# Nanobody variants against a Parabacteroides transcriptional regulator

The target is a winged helix-turn-helix transcriptional regulator from Parabacteroides, possibly a single domain of the protein.

Target sequence: MNDSELRDKDVDAVRYLGKRYIKFPWAIINRMLDANQRERRLGFVHMVLFVSSNFMDGKSVVNGKVNVCDTGEFVSTYEDLAALLDLSTSTLRRCVQELREAGLVDIDRASDASRFHVNGYEAFMRGTETGTFPQNSPGKNHHSAEKLKEEELRRFGDQKPRTDLLD

Starting nanobody (VHH) sequence: EVQLVESGGGLVQPGGSLRLSCVGSGRLFSIAAAGWYRQAPGQEPEFLARIRRSGKTDYADSVKGRFTISRDLAKSTVYLQMDYLKPEDTAVYYCNALILGPFSHAWGQGTQVTVSS

Computed backbone of the complex, before any changes:
């Protein structure tokens, strides 16, 4: 499709939608629509953890302290996360524990907070983009390129650098 | 873009009152948890109050009963009513929003509150 075929309503809609997007698993979306309220809540918590995770290696700031995070991680207190989700901290902890027992997240300490690791985040993001790399995926592939570059350097040396998606 | 602008700070006598305002961009306060923090010189930031998307509120023990957080979503504004102010309440007060994408705190520029005779 070329731009000359766009309707005015489509142009206006795209301006509203903006440039930012995230690749996101249908499994979590479907869980948020489950008939069972407990399943919907687990899906909602999992969604928030997934979208809160760093797309690239980066940092989280909690209580004025900087925490280094790998891809698929972020740092927060349970109190902050519960406030955003509008859950009690006890309910949030139970949901996180259920997700952990299912192998979907891991948690460890980071200063006075918790480090959340969303299992499968990096593999999900890399799998569809690494298997097929569209030429017109501007800026959104920055993160996958950095991880692939690091693995290639570890295995083969400095031979296959590339860029990946960036929001 | 997320923007937060505080106003309402100033000089007040002990026992007095002030009302701080924070205007947020767009529908920010409909999707975020909004709050107030303060920082005195040489101290770490102190959490004061938070209002959730549902309207539920949380308060630090140090201000419970004296400070009240509220909001007007139609005006995209969050308020902090501060009563029975004490000299130890002197600080820069910051509006805060917990947001997604990624999960983070957004901060305003701060407004000075000074309590002295």

The site centres on the target's helical Asp80–Leu84 stretch and the adjoining loop residue Asp86. The binder's CDR2 faces both aspartates, while its CDR3 lies against a largely nonpolar patch around target Leu84. Numbering is sequential along each chain rather than by an antibody scheme.

All structures and outcomes here are computed predictions, and binding has not been measured. Each variant is built on and compared with the baseline, the best design up to that point.

## Leu98→Val/Ile99→Leu

In CDR3, Leu98 rests against target Asp80 and Ile99 grazes target Leu84. The pair of edits is predicted to diminish binding sharply. No reliable binding mode emerges. Valine may be too short to replace Leu98, but the two edits cannot be separated.

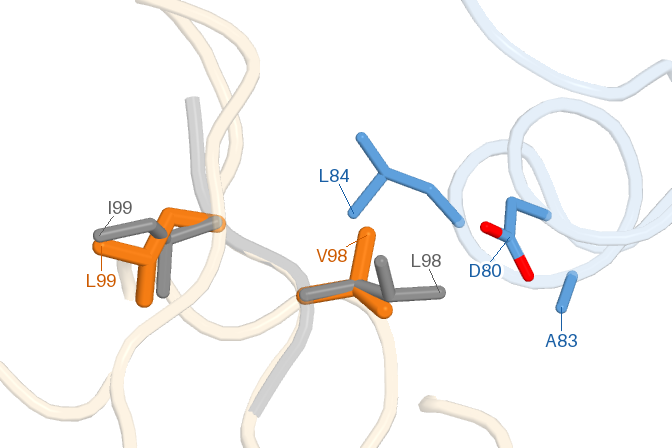
Leu98→Val/Ile99→Leu overlaid on the baseline pose near target Asp80, Ala83 and Leu84, with old side chains gray, new ones orange and target residues blue. Each close-up shows one of several predicted models, with close polar atoms joined by dashes; the text goes by what most predictions agree on, which may be fewer bonds.

## Ser54→His

Ser54 in CDR2 hydrogen-bonds to target Asp86. Histidine is predicted to diminish binding, and the nanobody's placement becomes uncertain. The larger ring probably cannot reproduce the small hydroxyl's close approach to the carboxylate.

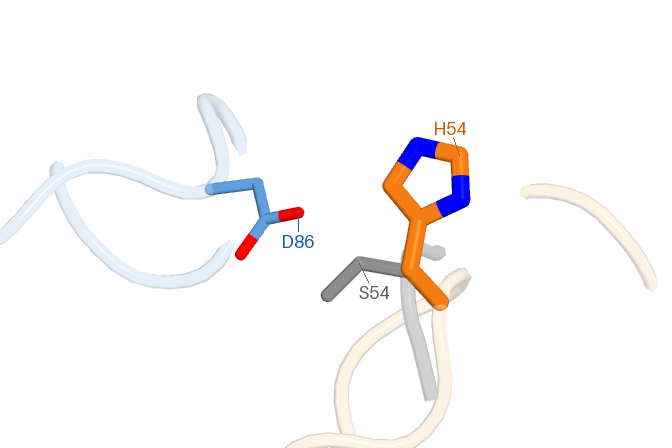
Ser54→His beside target Asp86.

## Phe29→Asp/Ala34→Met

Neither of these CDR1 residues makes a steady target contact. Together the edits are predicted to boost binding, and this variant becomes the baseline.

The new side chains also lack steady contacts, but the pose shifts. Binder Ala32 now meets target Leu84, and binder Lys56 forms a salt bridge with target Asp86. The binder's Ala33, Arg53 and Phe103 lose contacts with target Ala83, Leu84 and Ser52, respectively. The benefit appears indirect, perhaps through loop shape, and cannot be assigned to either edit.

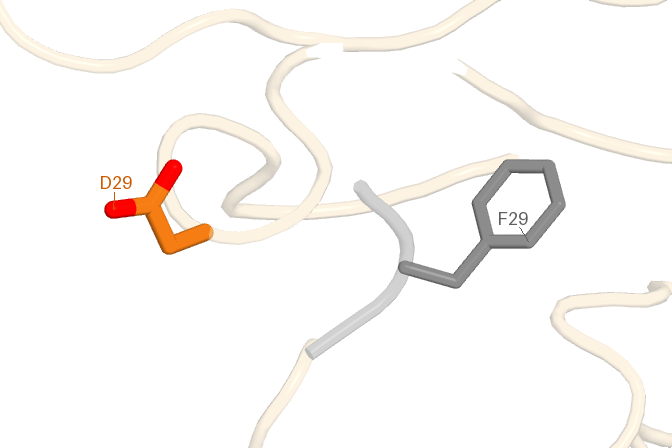
Phe29→Asp with the old binder overlaid on the new pose and no target residue near enough to be drawn.

## Leu98→Val/Leu100→His

Leu98 contacts target Asp80 and Ala83, and its CDR3 neighbour Leu100 contacts target Leu84. These edits are predicted to greatly diminish binding. In a shifted pose, both new residues touch Leu84, while binder Phe103 loses its contact with target Asp80 and its backbone hydrogen bond to target Ser52. Shortening one leucine and making the other polar may unsettle the loop.

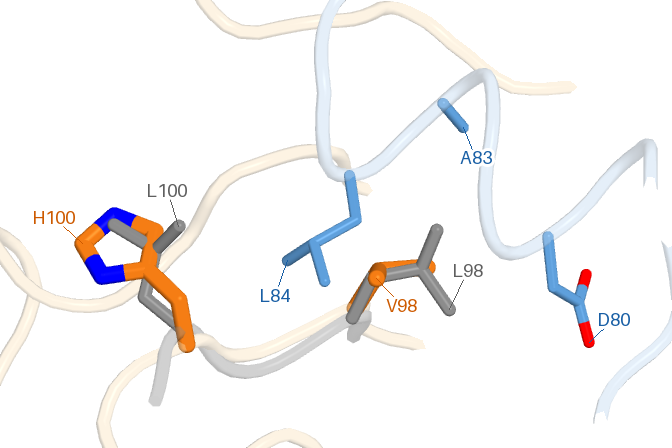
Leu98→Val/Leu100→His with target Asp80, Ala83 and Leu84.

## Ser54→Trp/Leu98→Met

These edits replace the serine bonded to target Asp86 and the leucine lying against target Asp80 and Ala83. The combination is predicted to diminish binding. The nanobody adopts a different pose, with Met98 against Asp80 and Leu84 and no steady partner for Trp54. As with histidine, a ring at position 54 may be a poor substitute for the hydroxyl, although methionine could contribute.

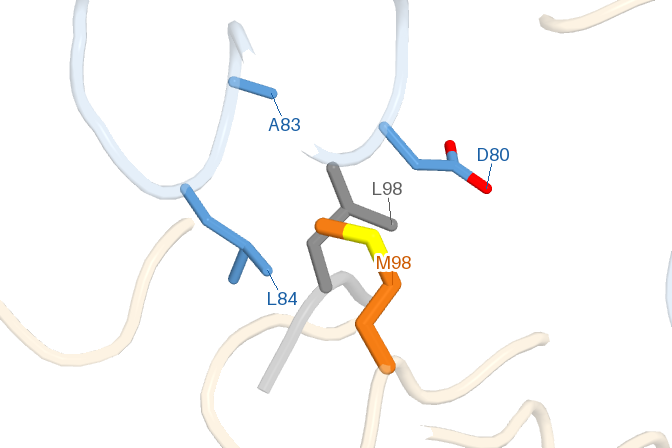
Leu98→Met with target Asp80, Ala83 and Leu84.

## Leu100→Ile/Ser104→Asn

Leu100 sits against target Leu84, and Ser104, also in CDR3, touches target Leu148. Predicted binding is essentially unchanged, so the baseline stays. The pose shifts: Ile100 only brushes Leu84, binder Leu98 leaves target Ala83, and Asn104 hydrogen-bonds to target Arg162. The new bond may offset the looser packing.

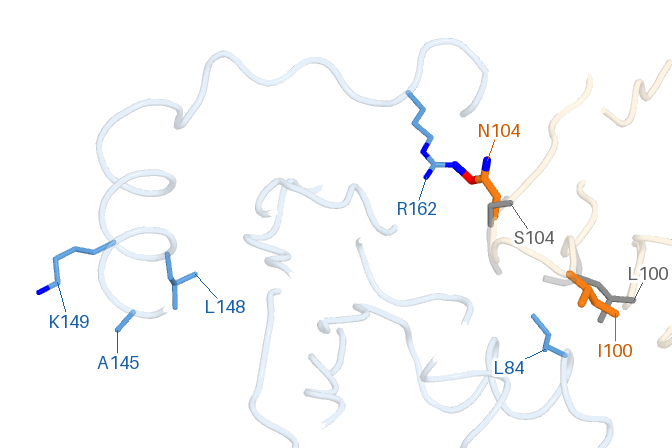
Leu100→Ile/Ser104→Asn with target Leu84, Ala145, Leu148, Lys149 and Arg162.

## Arg52→Tyr

Arg52 in CDR2 lies against target Ala83 and Asp86, forms a salt bridge with Asp86, and hydrogen-bonds to the backbone of target Leu87. Tyrosine is predicted to diminish binding severely, leaving no well-defined complex. A neutral ring presumably cannot replace a guanidinium group that both pairs with an acid and donates hydrogen bonds.

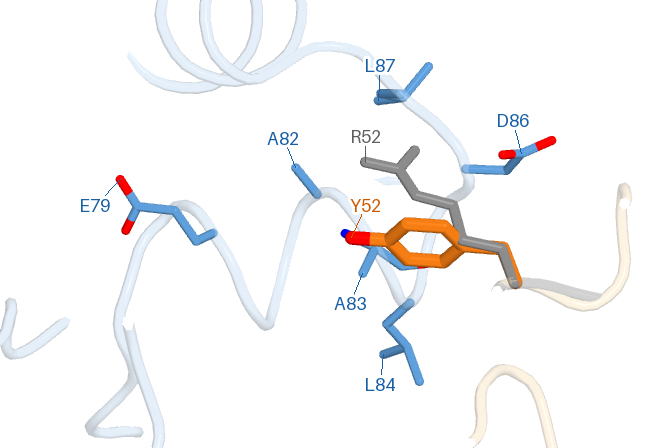
Arg52→Tyr overlaid on the baseline pose near target Ala83, Leu84, Asp86 and Leu87.

## Ala32→Leu/Leu100→Met

Ala32 in CDR1 and Leu100 in CDR3 both touch target Leu84. Changing them together is predicted to diminish binding steeply. The nanobody cannot be placed with confidence. Added bulk around Leu84 may cause crowding, though neither edit is tested alone.

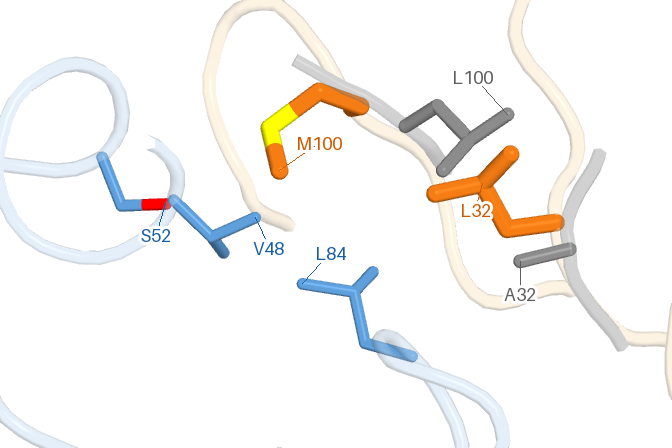
Ala32→Leu/Leu100→Met with target Val48, Ser52 and Leu84.

## Gly101→Leu

Gly101 in CDR3 has no steady target contact in the baseline. Leucine is predicted to boost binding and is carried forward. With a shift in pose, it nestles against the target's helical Met47, Val48 and Val51. The gain probably comes from burying hydrophobic surface that glycine, lacking a side chain, cannot cover.

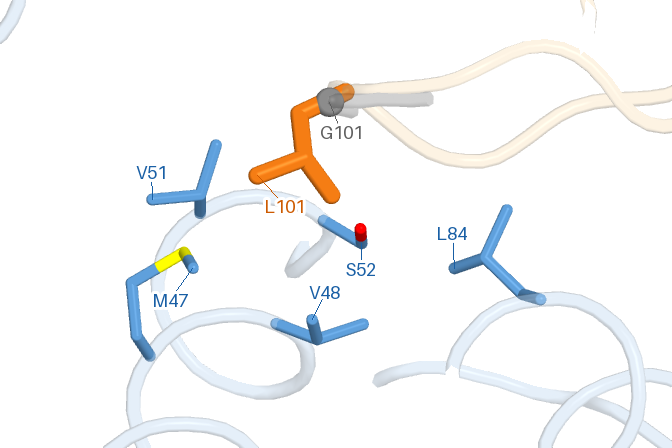
Gly101→Leu with target Met47, Val48, Val51, Ser52 and Leu84.

## Leu100→Ile

Leu100 still contacts target Leu84 in the new baseline. Isoleucine alone is predicted to diminish binding. It makes only a glancing contact with Leu84, and as the pose shifts, the binder's framework Pro45 parts from target Asn63. Branching nearer the backbone seems to loosen the fit, a cost that Asn104 or the different baseline may have masked earlier.

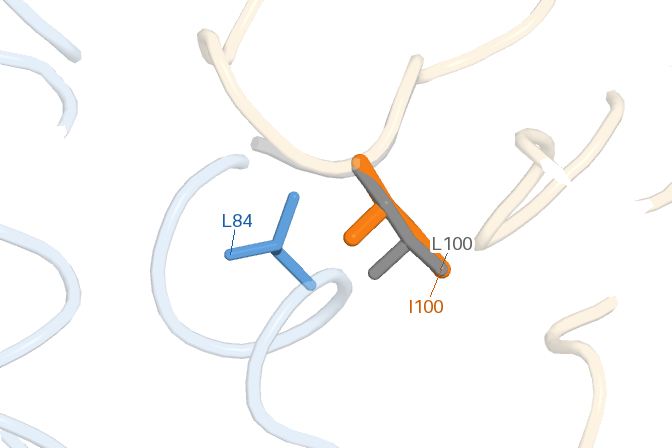
Leu100→Ile beside target Leu84.

## Arg50→Trp/Phe103→Lys

Arg50 in CDR2 forms a salt bridge with target Asp80 and touches target Ala83. Phe103 in CDR3 contacts target Phe74, Asp80 and Leu84, and its backbone bonds to target Ser52. The double edit is predicted to diminish binding drastically. No dependable pose remains. Removing an ion pair or placing a charge among nonpolar residues could each be responsible.

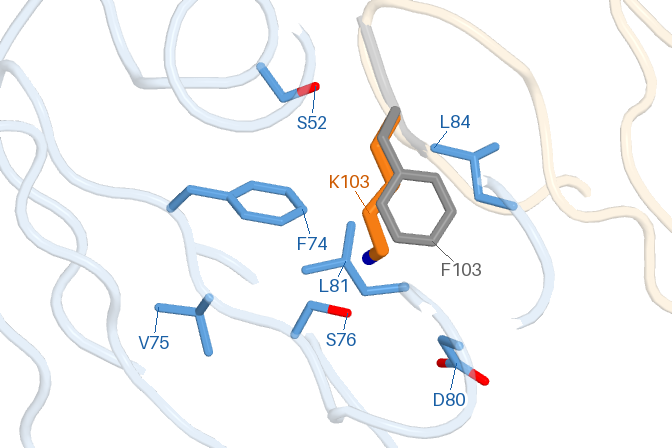
Phe103→Lys overlaid on the baseline pose near target Ser52, Phe74, Asp80, Leu81 and Leu84.

## Arg50→Asp

Here only Arg50, the partner of target Asp80 and Ala83, is replaced. Aspartate is predicted to strongly diminish binding, and the binding mode is unresolved. Charge reversal removes the salt bridge and probably adds repulsion from Asp80.

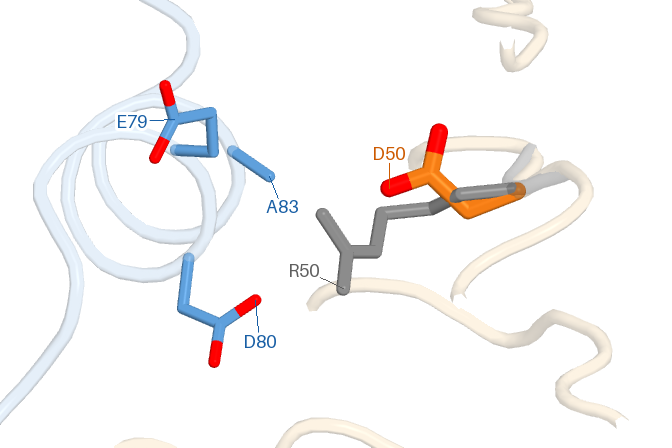
Arg50→Asp overlaid on the baseline pose near target Glu79, Asp80 and Ala83.

## Arg52→Thr

A small polar residue replaces the arginine that engages target Ala83, Asp86 and Leu87. This is predicted to diminish binding by a wide margin. Thr52 retains only the Ala83 contact, while binder Arg50 gains packing against target Asp80. Threonine seems to lack the reach and charge needed to hold the target loop.

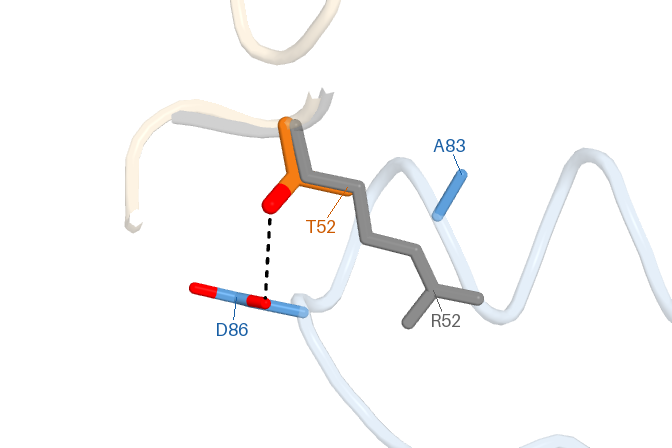
Arg52→Thr with target Ala83 and Asp86, the old binder overlaid on the new pose.

## Arg52→Leu/Lys56→Arg

Both CDR2 residues form salt bridges with target Asp86, and Arg52 also contacts target Ala83 and Leu87. The edits are predicted to diminish binding profoundly. No convincing complex is obtained. Given the tyrosine and threonine results, losing Arg52 is probably sufficient, and the effect of Arg56 remains unknown.

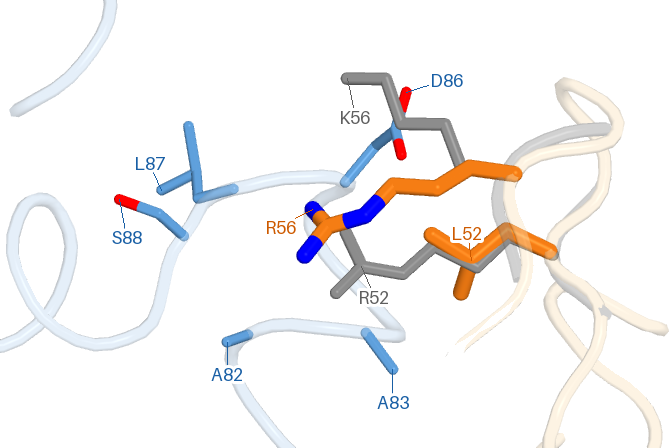
Arg52→Leu/Lys56→Arg overlaid on the baseline pose near target Ala83, Asp86, Leu87 and Ser88.

## Phe103→Met

Phe103 lies among target Phe74, Asp80 and Leu84, with its backbone bonded to target Ser52. Methionine is predicted to boost binding and is retained. It keeps these contacts and also reaches target Leu81, while binder Leu98 takes over from Leu100 against Leu84. A flexible nonpolar chain may fit this pocket better than a rigid ring.

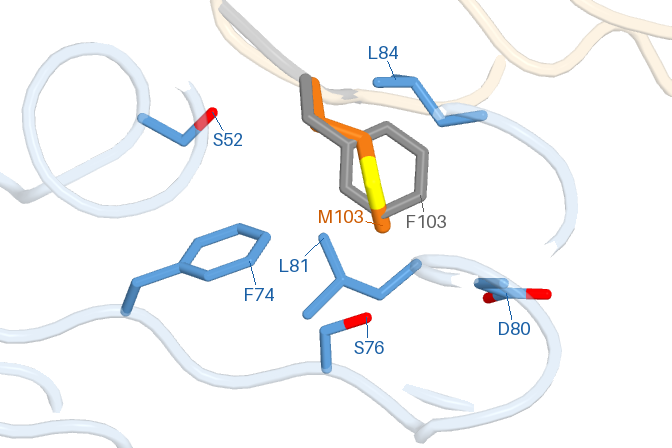
Phe103→Met with target Ser52, Phe74, Ser76, Asp80, Leu81 and Leu84.

## Phe29→Asp/Ala34→Met/Gly101→Leu/Phe103→Met

These four edits make up the best design overall. Together they are predicted to greatly boost binding over the starting nanobody, with a confidently modelled interface.

Final sequence: EVQLVESGGGLVQPGGSLRLSCVGSGRLDSIAAMGWYRQAPGQEPEFLARIRRSGKTDYADSVKGRFTISRDLAKSTVYLQMDYLKPEDTAVYYCNALILLPMSHAWGQGTQVTVSS

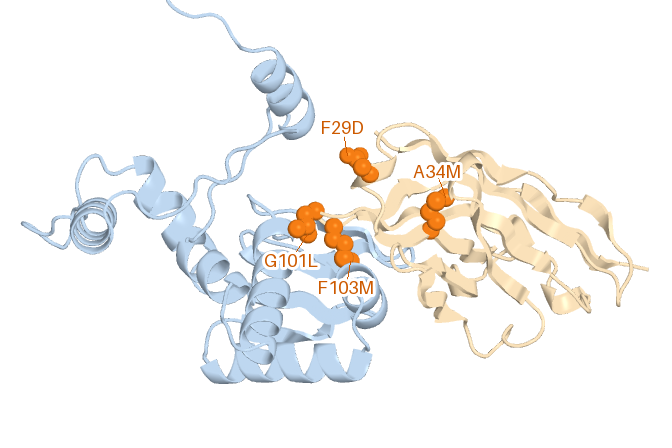
The final complex, with the target pale blue, the binder pale orange and side chains that differ from the start as orange spheres.

## What the target wants from a binder

The predictions favor positive charges and hydrogen-bond donors facing the target's two aspartates. Binder Arg50 and His105 engage Asp80, while Arg52, Ser54 and Lys56 surround Asp86. Single edits support keeping both arginines and the small serine. Framework Glu44 adds a salt bridge to target Lys65, although it lies near the like-charged Asp112 and is untested.

In CDR3, the predictions favor nonpolar side chains of suitable shape: Leu101 against target Met47, Val48 and Val51, and Met103 among target Phe74, Leu81 and Leu84. Leucine is preferred to isoleucine at position 100. Leu98 and the small Ala32 of CDR1, both against Leu84, are best retained, though that evidence comes only from paired edits, as does the support for Asp29 and Met34.

The changes to avoid are an acid at binder position 50, loss of arginine at 52 and bulky rings at 54. Paired edits also caution against valine at 98, histidine at 100, lysine at 103 and extra bulk around target Leu84.